Reading a nanobody interface on a DNA methyltransferase

The target is a site-specific, adenine-specific DNA methyltransferase from Enterobacterales, and the sequence used here may be a single domain of the enzyme. Its binding site centers on a β-strand, with helices and loops on either side.

Target sequence: MRYPGGKGKCYQRLINLMPKHDTYIETHLGGGAVMRNKLPADRNIGIDLDQQVIDLWHGIDDVSCELVRGDAIAYLSTYSYQGNELVYADPP

The binder is a nanobody of 124 residues, numbered sequentially along its chain and not by an antibody scheme.

Starting design: EVQLVESGGGLVQPGGSLRLSCAASGRTSSIYFMGWYRQAPGKGRELVAGIFSSDGSTGYADSVKGRFTISRDNAKNTLYLQMNSLRPEDTAVYYCAFFPGGLISLGEGSFGYWGQGTLVTVSS

Computed backbone of the complex, before any changes:
Amino acid sequence: MRYPGGKGKCYQRLINLMPKHDTYIETHLGGGAVMRNKLPADRNIGIDLDQQVIDLWHGIDDVSCELVRGDAIAYLSTYSYQGNELVYADPP
Amino acid sequence: EVQLVESGGGLVQPGGSLRLSCAASGRTSSIYFMGWYRQAPGKGRELVAGIFSSDGSTGYADSVKGRFTISRDNAKNTLYLQMNSLRPEDTAVYYCAFFPGGLISLGEGSFGYWGQGTLVTVSS
């Protein structure tokens, strides 16, 4: 059964379950419902393979997010972990 | 509740192969991401390979791409890591991790299900 509404309160429930973190990484940024609705961490990183998604985000003035076009697992494997990172993945 | 047990580690010569297994027990129907991580002595834990349950897509760290293959057997509820062309730099404790929902940990944390690890030593 698909979720009623499709876009509703799923991201809010996820946000409420998140442990404390200083860096937030979203690996399949897309429209970024979680990134946009979550209280920003000190550092916020959005990753997407789709250049159109990256281009859309460059045009958004009121959200500060480091943007990465690339493969999520390749990026994460080279990330220098400090221990305070939270990764959210919502692949298509 | 999910419990994970890794096996298949051991001592192997450079250029050799090992296959790691991660046997899962309990309810895995809500698992969204399954991954193999490794931790070399004195280093942080790093993601090596992962598979998404939604479409079965896989990804790999650049350091292992072309040498390691992640796969799963849903009937046996088991995740595998086939490791070929092993190098001394692959020496580490290997952990499997299963994550309900889309939250993935890059280090030790209170969420996700983790095994206790299996040691792989690549040495002549």
């Amino acid at each position: 059964m698909r979720y009623p509404g499709g876009k509703g309160k799923c991201y809010q429930r996820l946000i409420n379950l998140m442990p404390k973190h200083d860096t937030y990484i979203e690996t399949h940024l897309g429209g970024g419902a979680v990134m946009r609705n979550k209280l920003p961490a000190d550092r916020n990183i959005g990753i997407d393979l789709d250049q159109q998604v990256i281009d859309l985000w460059h045009g958004i003035d009121d959200v500060s997010c480091e943007l990465v076009r690339g493969d999520a697992i390749a990026y994460l494997s080279t990330y220098s972990y400090q221990g305070n990172e939270l990764v959210y993945a919502d692949p298509p | 509740e999910v419990q994970l047990v890794e096996s298949g580690g051991g001592l192997v010569q450079p250029g050799g192969s090992l296959r790691l297994s991660c046997a899962a027990s309990g309810r895995t129907s809500s698992i969204y991401f399954m991954g193999w991580y490794r931790q070399a002595p004195g280093k942080g834990r790093e993601l090596v390979a992962g598979i998404f349950s939604s479409d079965g897509s896989t990804g790999y760290a650049d350091s292992v791409k072309g040498r390691f293959t992640i796969s799963r057997d849903n009937a046996k509820n088991t995740l595998y890591l086939q490791m070929n062309s092993l190098r001394p730099e692959d020496t580490a404790v290997y952990y499997c991790a299963f994550f309900p929902g889309g939250l993935i940990s890059l280090g030790e944390g209170s969420f996700g299900y983790w095994g206790q690890g299996t040691l792989v030593t690549v040495s002549s």

Every structure and binding outcome below comes from computation, and none is measured.

In the starting model, the binder's CDR3 lies along the target strand, with backbone hydrogen bonds from binder Gly102 to target Ala89 and from binder Ile104 to target Val87. On one side, binder Leu103 and Phe111 cover a patch that includes target Leu14, Met18, Pro19 and Leu86. On the other, binder Leu106 reaches toward target Leu76 and Tyr81, while binder Phe33, Leu47 and Phe52 gather around target Ile73. Each mutation is made in the binder, and each mutant is built on and compared with the best design so far, the incumbent.

Mutant 1. Consider aspartate 55 to arginine, a charge reversal in CDR2 at a residue that only grazes target Pro92. Does it raise, lower or preserve binding? Prediction: it roughly preserves it, and the incumbent stays. The arginine also just brushes Pro92. Neither side chain has a charged partner on the target, which probably explains why the sign of the charge matters so little.

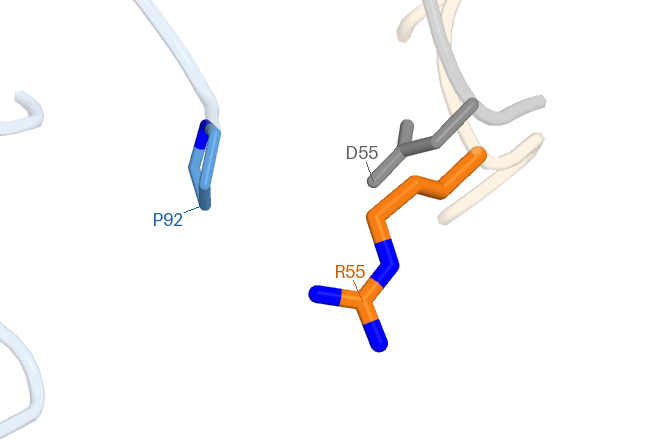
Aspartate 55 to arginine beside target Pro92, with the old side chain in gray, the new one in orange and target residues in blue. Throughout, dashed lines are the polar contacts of just the one model drawn; only those that persist from model to model count as bonds in the text.

Mutant 2. Glutamate 108 to proline alters a CDR3 residue that has no lasting contact with the target. True or false: this mutant would outperform the incumbent? Prediction: true, and the proline is carried forward. The backbone at 108 now forms a hydrogen bond to target Tyr81. Proline's ring restricts backbone rotation, so it may hold the loop in a shape that suits this bond.

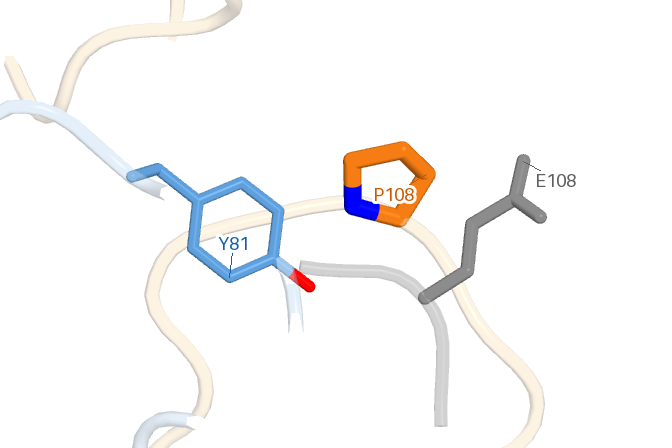
Glutamate 108 to proline, shown with target Tyr81.

Mutant 3. What should we expect from glycine 107 to arginine, at a CDR3 position that lightly touches target Tyr81? Prediction: weaker binding than the incumbent, so the glycine stays. The mutant has no reliably modeled placement on the target, leaving no new contacts to read. Glycine permits backbone angles that other residues resist, and the loop may need that freedom just before Pro108.

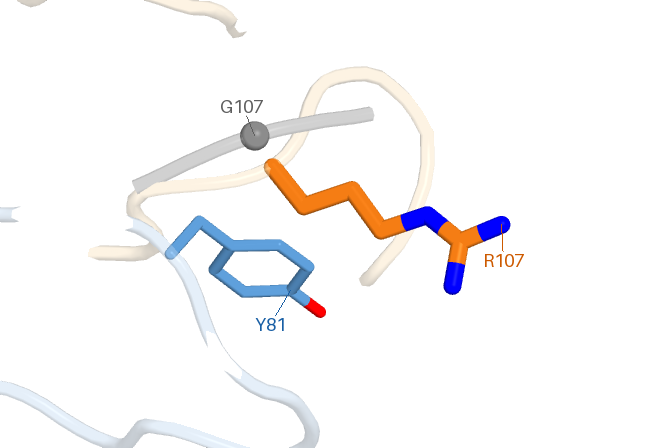
Glycine 107 to arginine, shown with target Tyr81.

Mutant 4. Suppose we introduce tyrosine 32 to glutamate in CDR1, where the tyrosine makes no consistent contact with the target. What happens to binding? Prediction: it increases, and this mutant becomes the incumbent. The glutamate makes no consistent contact either, so the contacts do not explain the gain. A longer-range electrostatic effect or a subtle change in the loop is possible, but remains a guess.

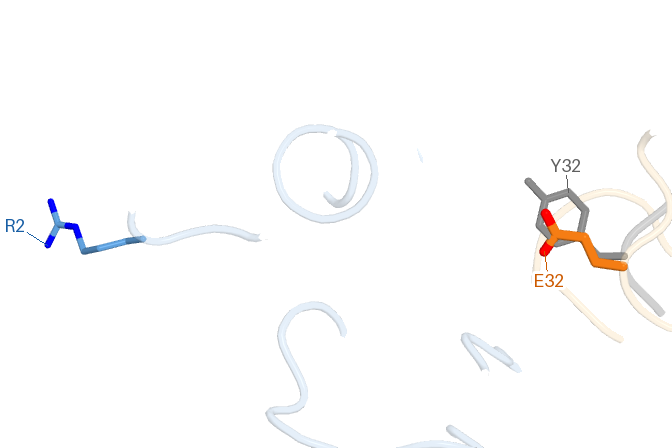
Tyrosine 32 to glutamate, shown with target Arg2.

Mutant 5. Consider phenylalanine 33 to leucine, which puts a smaller hydrophobic side chain at the CDR1 position resting against target Ile73. Does it raise, lower or preserve binding? Prediction: it lowers it sharply, and the phenylalanine is kept. The model no longer settles on a convincing complex. Hydrophobic character alone seems insufficient here, and the broad, flat ring may be needed to fill the space beside Ile73.

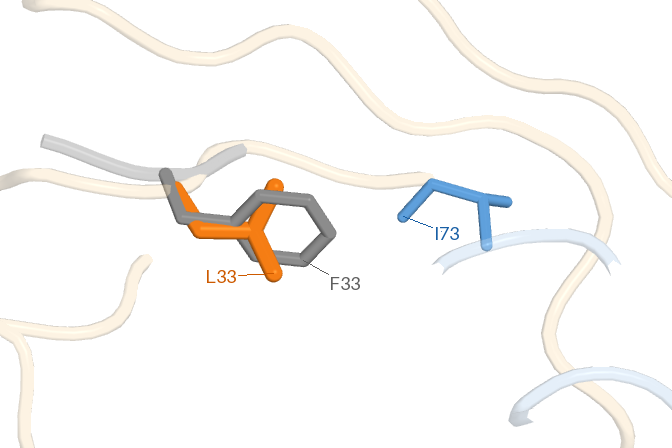
Phenylalanine 33 to leucine, shown with target Ile73.

Mutant 6. Serine 105 to tryptophan enlarges a CDR3 residue that makes only glancing contact with target Tyr81. True or false: this mutant would beat the incumbent? Prediction: false, it would fall far short, so the serine remains. The tryptophan does find partners, lying against target Pro19, Glu85 and Leu86. But Pro19 and Leu86 are the surface that binder Phe111 covers in the incumbent, so the large ring may crowd an existing arrangement. New contacts need not mean a better fit.

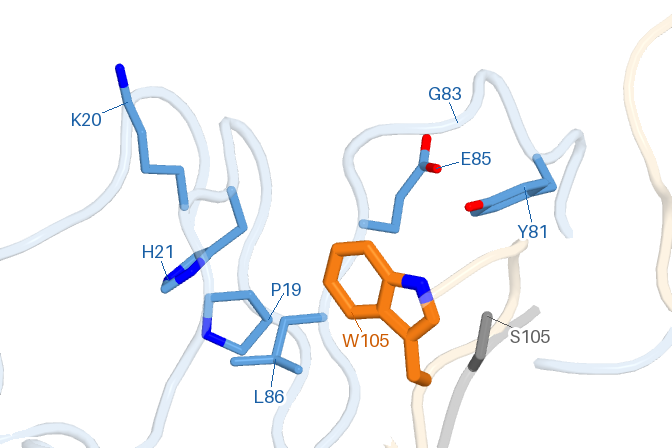
Serine 105 to tryptophan amid target residues including Pro19, Tyr81, Glu85 and Leu86.

Mutant 7. How should glycine 102 to tryptophan fare, given that this CDR3 glycine shares a backbone hydrogen bond with target Ala89? Prediction: binding is severely impaired, and the incumbent holds. No dependable binding arrangement emerges. A plausible reading is that the wide, rigid indole cannot be accommodated where the two backbones meet.

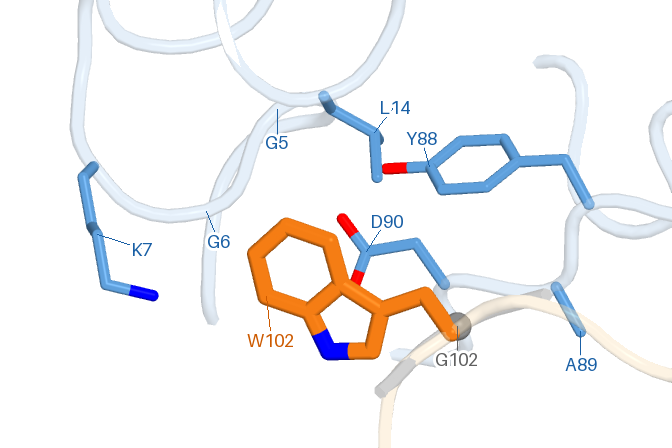
Glycine 102 to tryptophan, with nearby target residues including Lys7, Leu14, Tyr88, Ala89 and Asp90.

Mutant 8. Now take leucine 106 to phenylalanine in CDR3, where the leucine nestles among target Leu76, Tyr79, Tyr81, Glu85 and Val87. What happens to binding? Prediction: it decreases, and the leucine stays. Of those partners, the phenylalanine retains only Tyr81. The pocket appears to suit a branched aliphatic side chain better than a larger, flat ring.

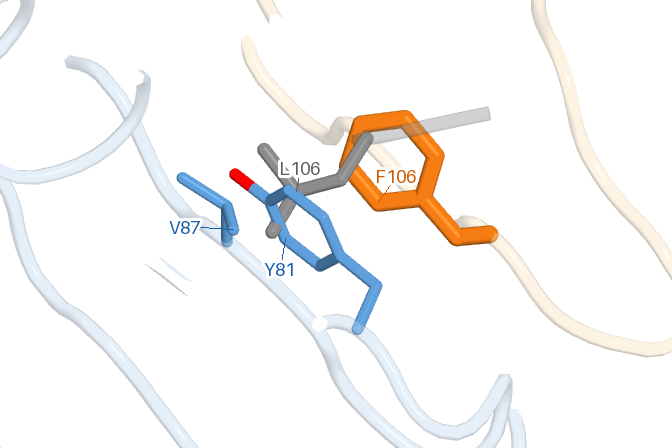
Leucine 106 to phenylalanine near target Tyr81 and Val87, with the old binder overlaid on the new pose.

Mutant 9. Consider glycine 59 to asparagine, at a CDR2 position that skims target Asp71 and Ile73. Does it raise, lower or preserve binding? Prediction: it lowers it greatly, so the glycine is retained. The position of this mutant on the target is uncertain. The glycine's light contact may reflect an approach so close that there is little room for an asparagine side chain.

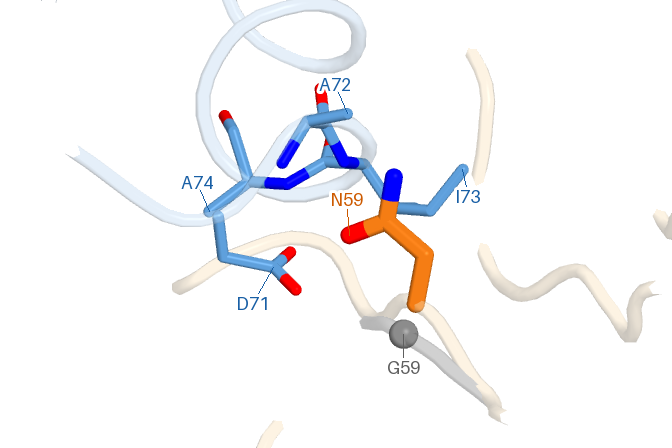
Glycine 59 to asparagine near target Asp71, Ala72, Ile73 and Ala74, with the mutant overlaid on the earlier design's pose.

Mutant 10. Leucine 103 to histidine changes the CDR3 residue that sits against target Leu14, Met18, Leu86 and Tyr88. True or false: this mutant would outperform the incumbent? Prediction: false, it would do much worse, and the leucine is kept. Histidine holds on to Leu86 and Tyr88 but loses Leu14 and Met18. Binder Phe111 also comes away from target Pro19 and Leu86, although binder Ile104 picks up target Ala89. A polar ring is probably a poor match for this oily patch, and the disturbance seems to spread to its neighbor in the cluster.

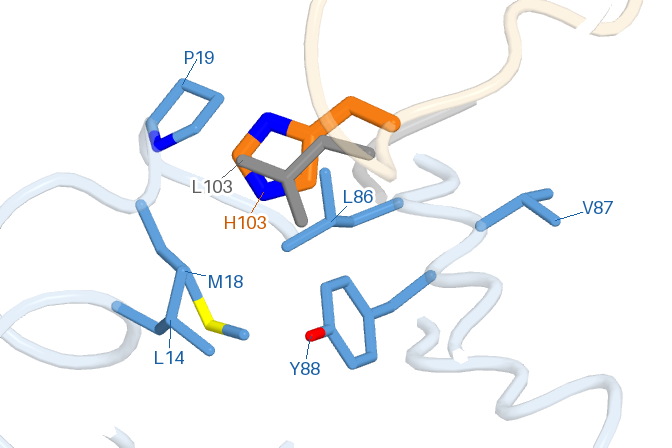
Leucine 103 to histidine among target residues including Leu14, Met18, Pro19, Leu86 and Tyr88.

Mutant 11. What should we expect from glycine 102 to alanine, which adds a methyl group at the CDR3 residue whose backbone bonds to target Ala89? Prediction: much weaker binding, so the incumbent is unchanged. The hydrogen bond survives, the methyl meets target Tyr88, and binder Ile104 gains contact with Ala89. These contacts do not account for the drop. Perhaps giving up glycine's flexibility has a cost that a methyl group cannot repay.

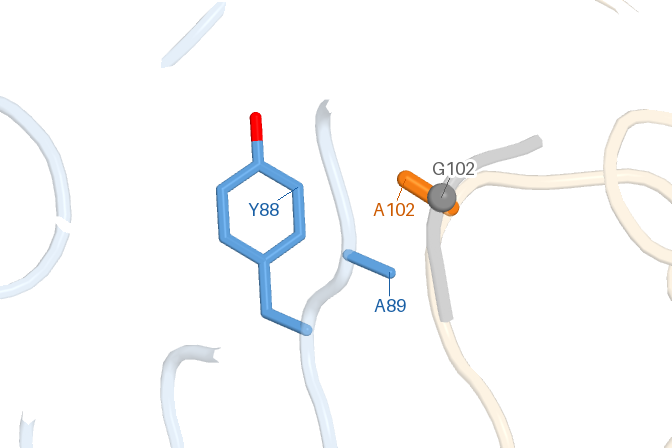
Glycine 102 to alanine, shown with target Tyr88 and Ala89.

Mutant 12. Suppose we introduce proline 108 to phenylalanine in CDR3, where the incumbent's proline leans on target Tyr81 and also bonds to it through the backbone. What happens to binding? Prediction: it decreases, and the proline remains. The phenylalanine merely brushes Tyr81, and the hydrogen bond is gone. Since glutamate also lacks that bond, proline's control of loop shape is likely what counts here.

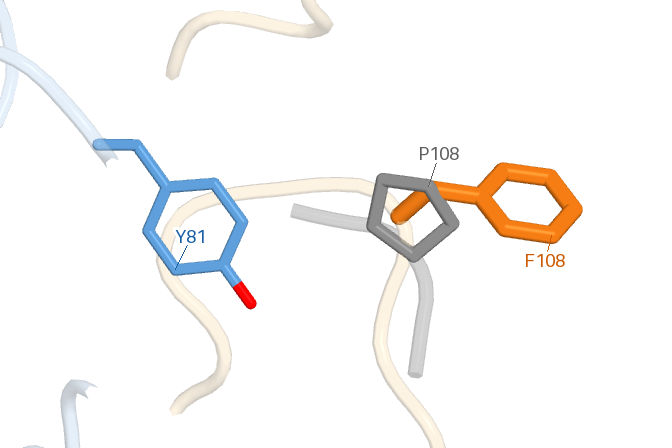
Proline 108 to phenylalanine, shown with target Tyr81.

Mutant 13. Consider phenylalanine 111 to leucine, at the CDR3 position that covers target Pro19 and Leu86. Does it raise, lower or preserve binding? Prediction: it raises it, and the leucine is carried forward. The new side chain keeps Pro19 and gives up Leu86, while binder Leu103 now reaches target Leu17. The smaller residue may let Leu103 settle further into the hydrophobic patch, so the benefit could come through a neighbor.

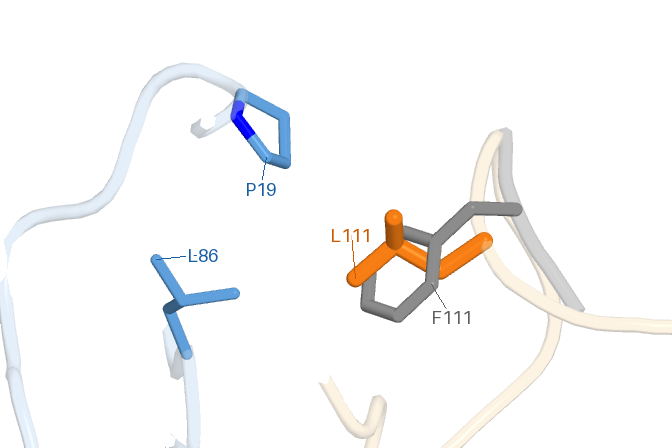
Phenylalanine 111 to leucine, shown with target Pro19 and Leu86.

Mutant 14. Glycine 102 to lysine places a long, positively charged side chain on the CDR3 residue that pairs with the backbone of target Ala89. True or false: this mutant would beat the incumbent? Prediction: true, and it takes over as the incumbent. Lysine keeps the backbone bond, lies along target Tyr88 and Asp90, and forms a salt bridge with Asp90. Its slender, flexible chain delivers a complementary charge, which neither alanine nor tryptophan can offer, and that probably repays the loss of glycine. The comparison is imperfect, because those mutants lack Leu111.

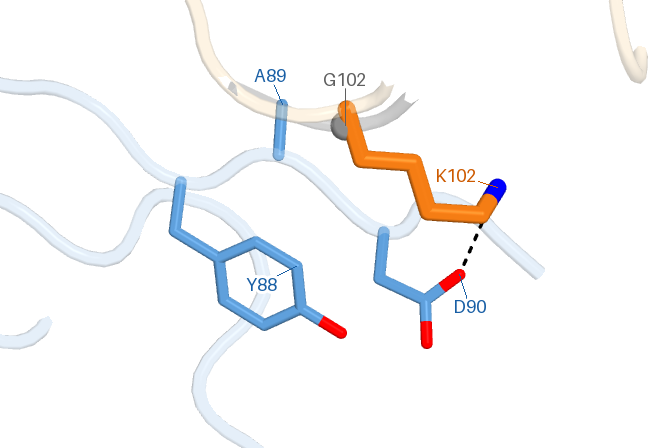
Glycine 102 to lysine, shown with target Tyr88, Ala89 and Asp90.

Mutant 15. How should leucine 106 to phenylalanine fare now that the incumbent carries Lys102 and Leu111, with the CDR3 leucine still surrounded by target Leu76, Tyr79, Tyr81, Glu85 and Val87? Prediction: binding is greatly impaired, and the leucine stays. The ring touches Leu76, Tyr81 and Val87 but loses Tyr79 and Glu85. The incumbent's backbone hydrogen bonds from framework Gly44 to target Ser80, and from framework Arg45 and CDR3 Pro108 to target Tyr81, all disappear. The extra bulk may pry this target loop away from the binder.

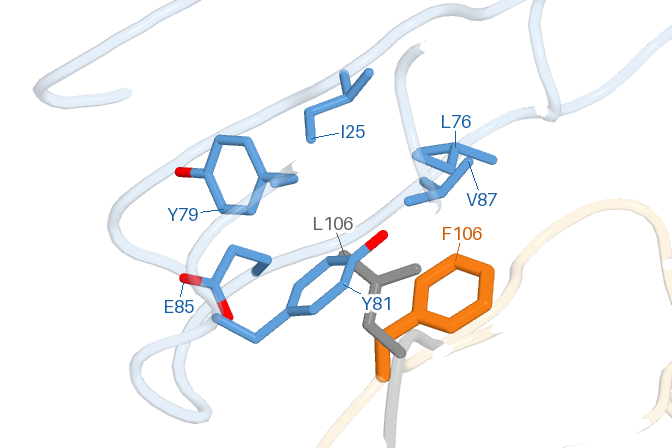
Leucine 106 to phenylalanine among target Ile25, Leu76, Tyr79, Tyr81, Glu85 and Val87.

Mutant 16. Now take leucine 111 to tyrosine in CDR3, where the leucine rests on target Pro19. What happens to binding? Prediction: it decreases steeply, so the leucine is retained. The tyrosine finds no stable contact with the target. Binder Leu103 loses target Leu17, and the framework bonds to target Ser80 and Tyr81 vanish, though binder Ile104 gains target Ala89. A larger ring with a polar hydroxyl probably fits this corner poorly and shifts the binder's seating.

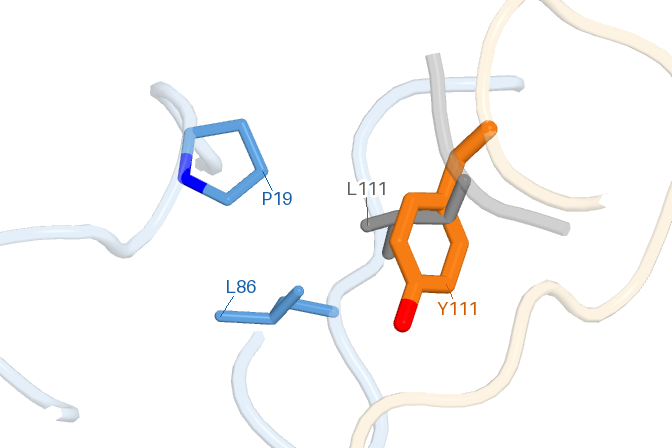
Leucine 111 to tyrosine, shown with target Pro19 and Leu86.

The best design overall is mutant 14, which combines tyrosine 32 to glutamate, glycine 102 to lysine, glutamate 108 to proline and phenylalanine 111 to leucine. It is predicted to bind far better than the starting design, and its interface is modeled with confidence.

Final design: EVQLVESGGGLVQPGGSLRLSCAASGRTSSIEFMGWYRQAPGKGRELVAGIFSSDGSTGYADSVKGRFTISRDNAKNTLYLQMNSLRPEDTAVYYCAFFPGKLISLGPGSLGYWGQGTLVTVSS

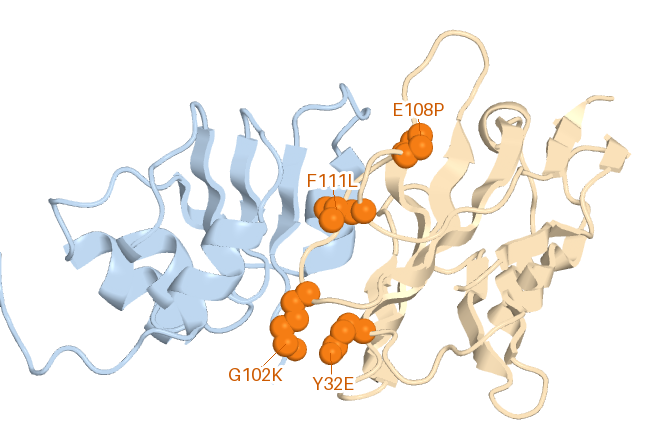
The whole final complex, with the target in pale blue, the binder in pale orange and the side chains that differ from the start as orange spheres.

So what does this target want from a binder? The predictions favor a CDR3 that pairs its backbone with target Val87 and Ala89 through binder Ile104 and residue 102, where a lysine can also reach target Asp90. They favor leucines at binder 103 and 111 for the hydrophobic patch around target Leu14, Leu17, Met18, Pro19 and Leu86, and another at 106 for the pocket between target Leu76, Tyr81 and Val87. Binder Pro108 and the framework backbone at Gly44 and Arg45 hold the target's Ser80 and Tyr81 loop. Around target Ile73, the aromatic ring of binder Phe33 is preferred to leucine, alongside Leu47 and Phe52, which go untested. Glutamate at binder 32 is favored for reasons the contacts leave open.

In the binder, the predictions argue against aromatic rings at 105, 106, 108 and 111, a polar ring at 103, and alanine or tryptophan at 102. They also favor leaving Gly59 and Gly107 alone, even though both hardly touch the target.